Biochemist: The target is a tetratricopeptide repeat protein from Nostoc sp.

Target sequence: MQLGNTLVRQNRLSDAIATYQTALQFHPENFEIHLELAKTLEKDQKSDEAIAFYRCAIELNPDYSWLHKHLGDILAERGQINEASASYRHALQLQPRIL

Starting minibinder: EEEEEGHGSSKKKLIKILKKISKILYSILEELKKIDEKIEKKMEEEEEEEEGSGGKRRSKKRKLFEELKIVVDMFLFIFNLYETVDFILRRLLQ

Backbone model:
């Protein structure tokens, strides 16, 4: 995890991706590894793969509202309006804490 | 110039204001959800009417989607403000 973050800061995206993928073999349900891998893949212009890992991150932590919106934005940029709309709908299903 | 009671009074006034803001933000979130439901319903109606139809109906669906995007952006902005106020309140009430 931390090695992958360091490699991203050094702009070594392919090495960072491989490090995150290895980390997922040991921690396959880790939300932050899925999230960081998705962000790194997006930065490396691999949007299809990034979407898959953003979806995995959403399954692990569905309460992270900006993730639903971010996925929707990516899908809209790709012309996938129906899927973008569904992602936005999920963002709106988040419940604020009651006073 | 700070009296002990004045300090406690200022904190109580801040908590009262933040609670009012929290209620207003929550009400806005509820209204945005209602607007979203109306837009989504219209999009479903356009999809059913567009079956076998031309590009004009696809243009209507795109316009509705742009409205949805605005509502979602507003919702997430207000939601973030609400959570920030809630965080501050929780620390003040601790």
């Amino acid at each position: 995890m931390q090695l992958g973050n360091t490699l991203v800061r050094q702009n070594r995206l392919s090495d960072a991706i491989a490090t995150y993928q290895t980390a997922l073999q040991f921690h396959p349900e880790n939300f932050e590894i899925h999230l960081e891998l998705a962000k790194t893949l997006e930065k490396d212009q691999k949007s299809d793969e990034a979407i898959a890992f953003y979806r995995c991150a959403i399954e692990l932590n569905p309460d992270y509202s900006w993730l639903h919106k971010h996925l929707g934005d990516i899908l809209a940029e790709r012309g996938q309006i129906n899927e973008a709309s569904a992602s936005y709908r999920h963002a709106l299903q988040l419940q604020p804490r009651i006073l | 110039e700070e009296e002990e009671e004045g300090h406690g009074s200022s904190k109580k006034k801040l908590i009262k204001i933040l609670k009012k803001i929290s209620k207003i933000l929550y009400s806005i979130l509820e209204e945005l959800k209602k607007i979203d439901e109306k837009i989504e319903k219209k999009m479903e109606e356009e999809e059913e009417e567009e079956e076998g139809s031309g590009g004009k109906r696809r243009s209507k669906k795109r316009k509705l989607f742009e409205e949805l995007k605005i509502v979602v952006d507003m919702f997430l902005f207000i939601f973030n403000l609400y959570e920030t106020v809630d965080f501050i309140l929780r620390r003040l009430l601790q």

Every structure and binding outcome here is computed rather than measured. What does Phe65→Leu do in the binder's second helix?

Structural biologist: It is predicted to bind more tightly and is carried forward. Leucine keeps phenylalanine's contacts with target Ala76, Ile81, Ala84 and Tyr88 and adds Ser85. A smaller hydrophobic side chain may settle more easily into this largely nonpolar patch.

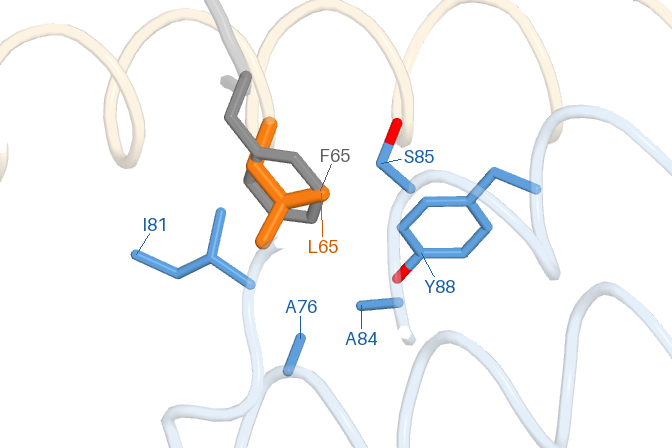
Phe65→Leu beside target Ala76, Ile81, Ala84, Ser85 and Tyr88, with the old side chain gray, the new one orange and target residues blue. Dashes in these pictures mark polar contacts in a single prediction; the text counts only contacts that most of the models share.

Biochemist: And Arg62→Trp + Phe75→Met?

Structural biologist: This variant is predicted to bind far worse, with no reliable placement. In the parent sequence, Arg62 grazes target Ile81, while Phe75 rests on Leu92 and Leu94. Added bulk or the lost ring could be responsible.

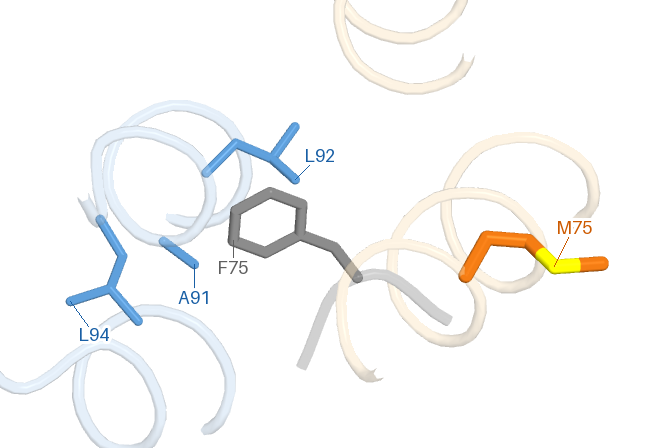
Phe75→Met overlaid on the earlier pose, with target Ala91, Leu92 and Leu94.

Biochemist: What about Glu47→Lys, in the first helix?

Structural biologist: Predicted binding is about the same, so the parent sequence stays. Glutamate only brushes target Asn82 and lysine finds no lasting partner, suggesting that charge matters little here.

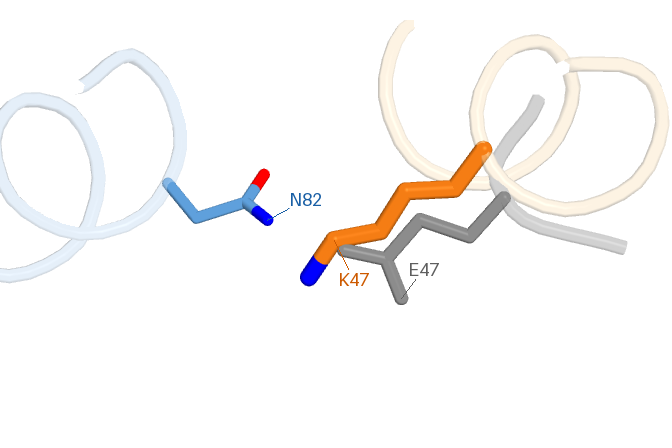
Glu47→Lys near target Asn82.

Biochemist: Lys61→Ile, in the second helix?

Structural biologist: It is predicted to bind about as well and is not kept. Isoleucine preserves contact with target Ile81 but cannot make lysine's hydrogen bond to target Asn82, which seems dispensable.

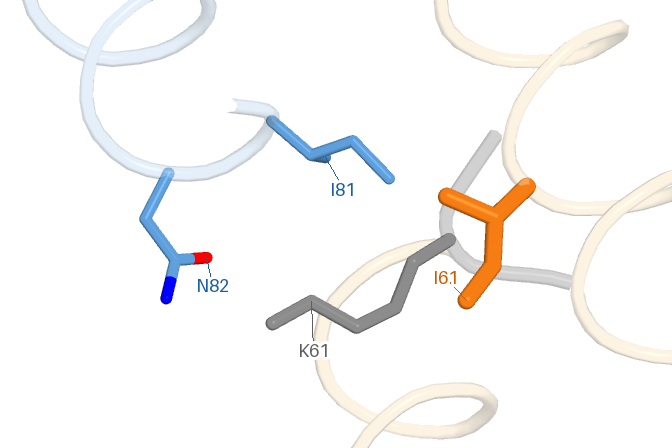
Lys61→Ile with target Ile81 and Asn82.

Biochemist: How does Leu76→Val fare, further along that helix?

Structural biologist: The variant is predicted to bind better and becomes the parent sequence. Valine retains target Ser65 and Lys69 and adds Trp66, while binder Lys69 gains a salt bridge to target Asp73, though the Asp73 residues of both chains also draw close. The shorter side chain may allow a snugger fit.

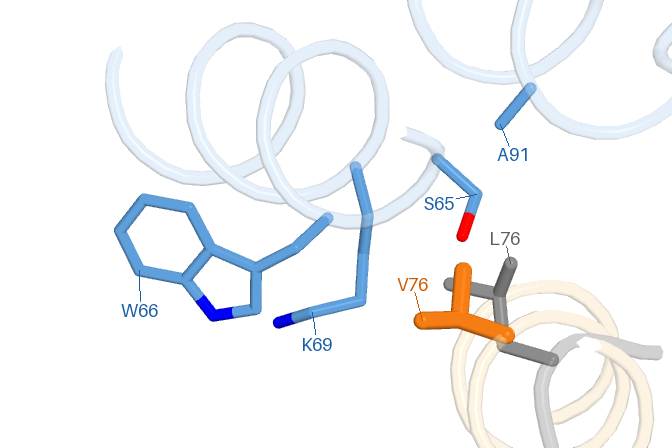
Leu76→Val with target Ser65, Trp66, Lys69 and Ala91.

Biochemist: And Phe75→Tyr + Tyr82→Lys?

Structural biologist: The pair is predicted to bind more weakly. Tyr75 keeps target Leu92 but trades Ala91 for a hydrogen bond to the Leu94 backbone. Lys82 retains target Pro96 and the bond to Arg97's backbone, but no longer lies against that arginine. Either loss of packing could matter.

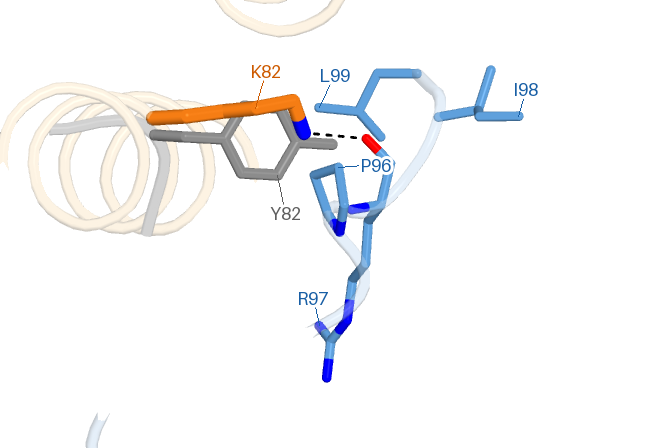
Tyr82→Lys with target Pro96, Arg97, Ile98 and Leu99.

Biochemist: What happens with Tyr82→Pro + Arg90→Ala?

Structural biologist: It is predicted to bind much worse, and its position becomes uncertain. Both original residues touch target Arg97, Arg90 despite sharing its charge. Proline may disrupt the second helix, although the substitutions cannot be separated.

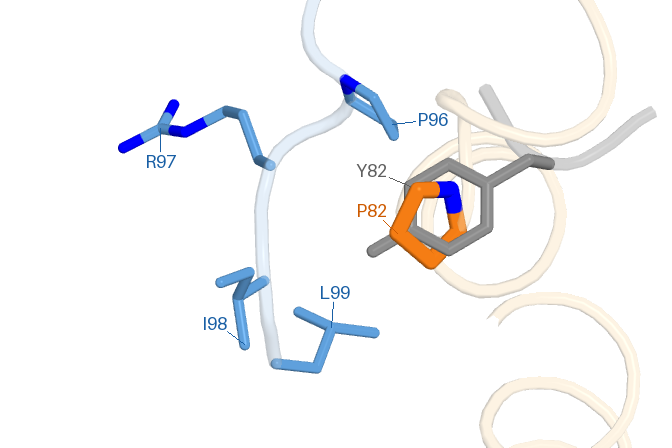
Tyr82→Pro overlaid on the earlier pose, with target Pro96, Arg97, Ile98 and Leu99.

Biochemist: Leu68→Trp + Val76→Ile?

Structural biologist: These are predicted to bind far more weakly, without a dependable pose. In the parent sequence, Leu68 sits against target Ser85 and Tyr88, and Val76 against Ser65, Trp66 and Lys69. Both replacements are larger, so crowding is plausible.

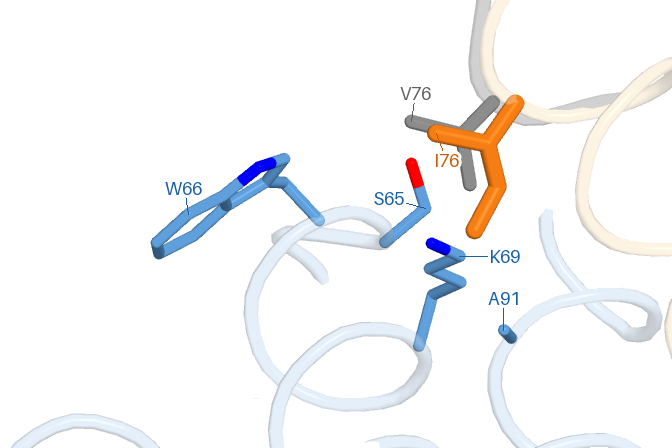
Val76→Ile with target Ser65, Trp66, Lys69 and Ala91.

Biochemist: How about Leu68→Lys + Arg90→Met?

Structural biologist: Predicted binding hardly changes, and the parent sequence stands. The binder docks differently: Lys68 leaves target Tyr88 for Ile81 and Asn82 and hydrogen-bonds to Ser85, while Met90 loses touch with Arg97. That shift says little about lysine's fit at the original site.

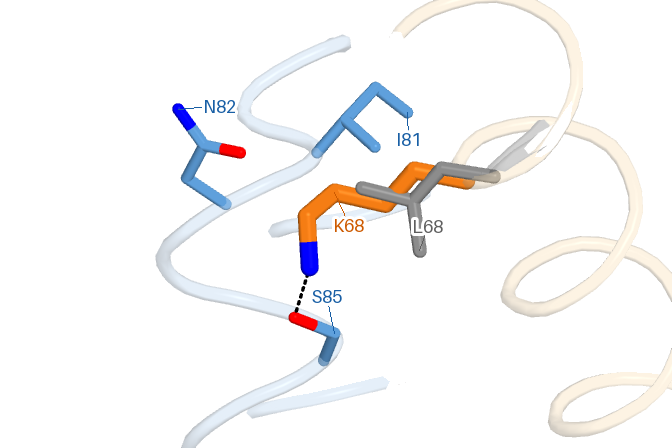
Leu68→Lys with target Ile81, Asn82 and Ser85, the old binder overlaid on the new pose.

Biochemist: And Tyr82→Asn + Phe87→Asp?

Structural biologist: This variant is predicted to bind more tightly, and both substitutions carry forward. Asparagine gives up tyrosine's packing but keeps the hydrogen bond to target Arg97's backbone. Phe87 had no stable partner, whereas Asp87 forms a salt bridge with Arg97, as binder Asp86 now does. Binder Asn80 also hydrogen-bonds to target Ser65. Charge complementarity probably helps, though neither substitution is isolated.

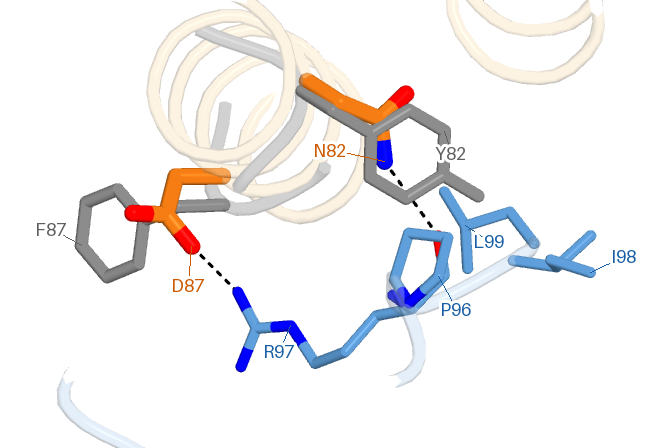
Tyr82→Asn + Phe87→Asp with target Pro96, Arg97, Ile98 and Leu99.

Biochemist: What does Phe75→Tyr do alone?

Structural biologist: It is predicted to bind worse. Again, contact with target Ala91 gives way to a bond with Leu94's backbone. Binder Tyr26 gains a hydrogen bond, but binder Asn80 and Asn82 lose theirs. Accommodating the hydroxyl may pull the ring from its nonpolar seat.

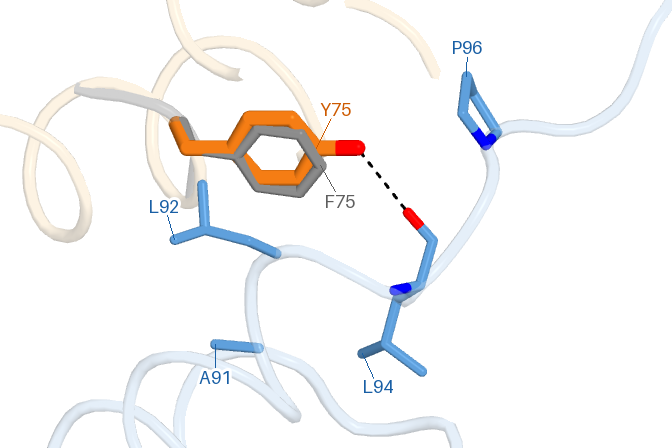
Phe75→Tyr with target Ala91, Leu92, Leu94 and Pro96.

Biochemist: Arg58→Gln + Phe79→Glu?

Structural biologist: Together they are predicted to bind much more weakly. Position 58 loses only a glancing contact with target Ile81. Phe79 spans target Ser65, Leu94, Gln95 and Pro96, whereas glutamate keeps just Pro96 and a hydrogen bond to Ser65, and neighboring contacts disappear. Replacing a broad hydrophobic ring with a charge is the likelier cause.

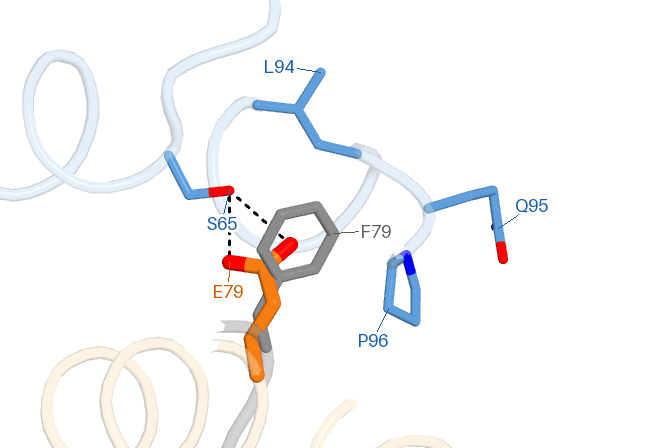
Phe79→Glu with target Ser65, Leu94, Gln95 and Pro96.

Biochemist: What about Leu29→Ile + Val72→Asp, one in each helix?

Structural biologist: The variant is predicted to bind far worse. The binder shifts, and position 29 leaves target Pro96, merely skimming Leu92. Val72 nestles among target Lys69, Tyr88 and Leu92, but aspartate moves to Asn82, Ser85 and a salt bridge with Arg89. The cost of burying a carboxylate may drive the rearrangement.

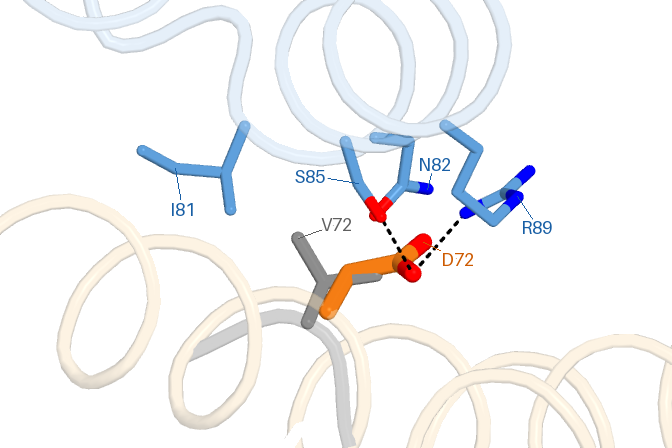
Val72→Asp with target Ile81, Asn82, Ser85 and Arg89, the old binder overlaid on the new pose.

Biochemist: And Met43→Gln + Arg62→Met?

Structural biologist: This pair is predicted to bind better and joins the parent sequence. Where Met43 leaned on target Ser85, glutamine hydrogen-bonds to Ser85 and Arg89. Met62 exchanges arginine's bond to the target Ala76 backbone for packing against Ile81. Binder Asp36 gains a salt bridge to Arg89, while binder Lys61 loses its hydrogen bond. Each substitution seems to match its surroundings, one polar and one hydrophobic, but their shares are unknown.

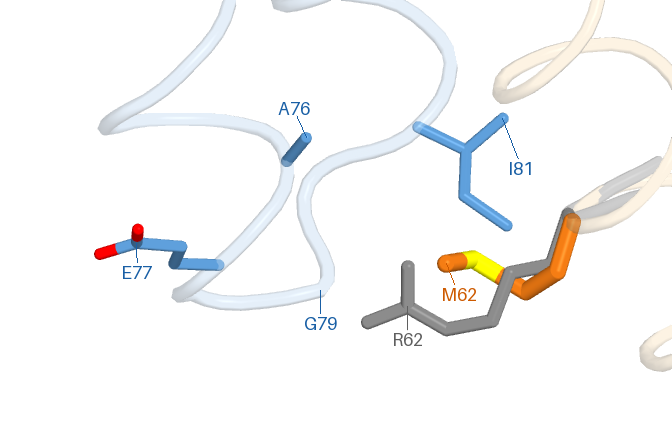
Arg62→Met with target Ala76, Glu77, Gly79 and Ile81.

Biochemist: How does Tyr26→Thr + Val76→Gln do?

Structural biologist: It is predicted to bind far more weakly. Threonine loses tyrosine's hold on target Pro96 and Ile98. Glutamine only grazes target Ser65, Trp66 and Lys69, and binder Phe75 and Phe79 each lose some contact. Both sites probably suffer from poorer packing.

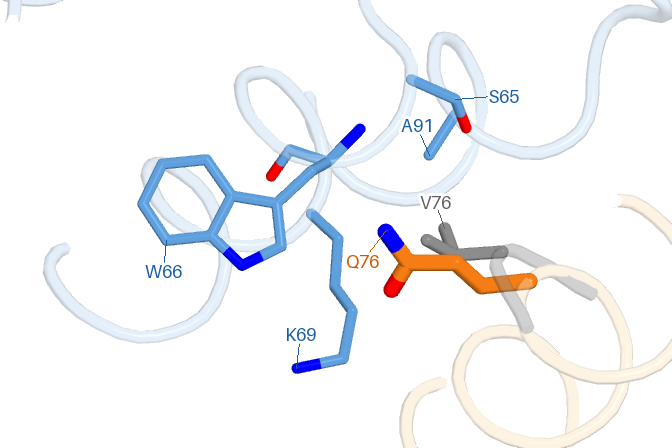
Val76→Gln with target Ser65, Trp66, Lys69 and Ala91.

Biochemist: Ser59→Ala + Asp86→Met?

Structural biologist: They are predicted to bind much worse, with no trustworthy pose. Ser59 has no regular target partner, while Asp86 forms a salt bridge with target Arg97. Methionine cannot replace that charge pairing, making it the likelier cause.

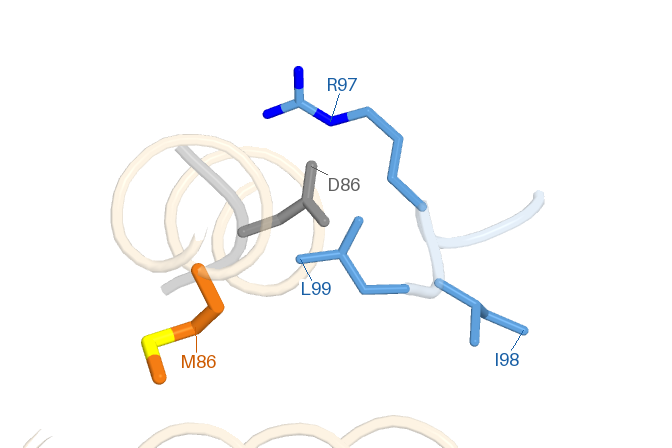
Asp86→Met overlaid on the earlier pose, with target Arg97, Ile98 and Leu99.

Biochemist: Which design comes out best overall?

Structural biologist: The one carrying Met43→Gln + Arg62→Met + Phe65→Leu + Leu76→Val + Tyr82→Asn + Phe87→Asp. It is predicted to bind far more tightly than the start, with a confidently modelled interface.

Its sequence: EEEEEGHGSSKKKLIKILKKISKILYSILEELKKIDEKIEKKQEEEEEEEEGSGGKRRSKKMKLLEELKIVVDMFVFIFNLNETVDDILRRLLQ

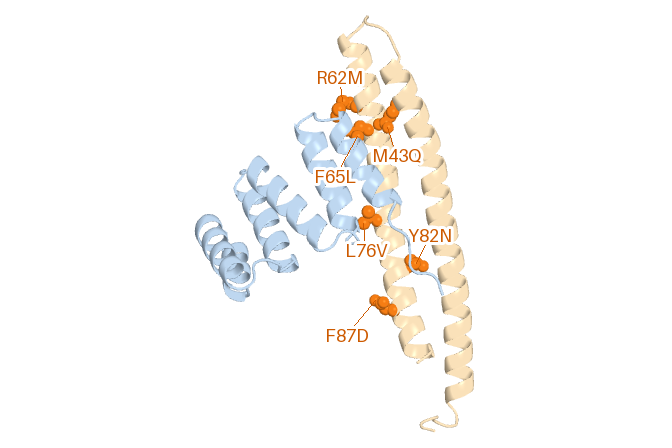
The final complex, target pale blue and binder pale orange, with side chains that differ from the start as orange spheres.

Biochemist: So what does this target want from a binder?

Structural biologist: The predictions favor a closely fitted hydrophobic face on the second helix. Single substitutions support Leu65 against target Ile81 and Tyr88, compact Val76 by target Ser65 and Lys69, and Phe75 on target Ala91 and Leu92. Paired substitutions suggest keeping Val72 on target Tyr88 and Leu92, Met62 on Ile81, and the Tyr26 and Phe79 rings on Pro96.

Around that face, the predictions favor binder Asp86 and Asp87 beside target Arg97, binder Asn82 bonding to its backbone, and binder Asp36 and Gln43 meeting target Arg89. They disfavor a hydroxyl at binder position 75 and, less certainly, charges at 72 or 79, glutamine at 76, tryptophan at 62 or 68, and proline at 82.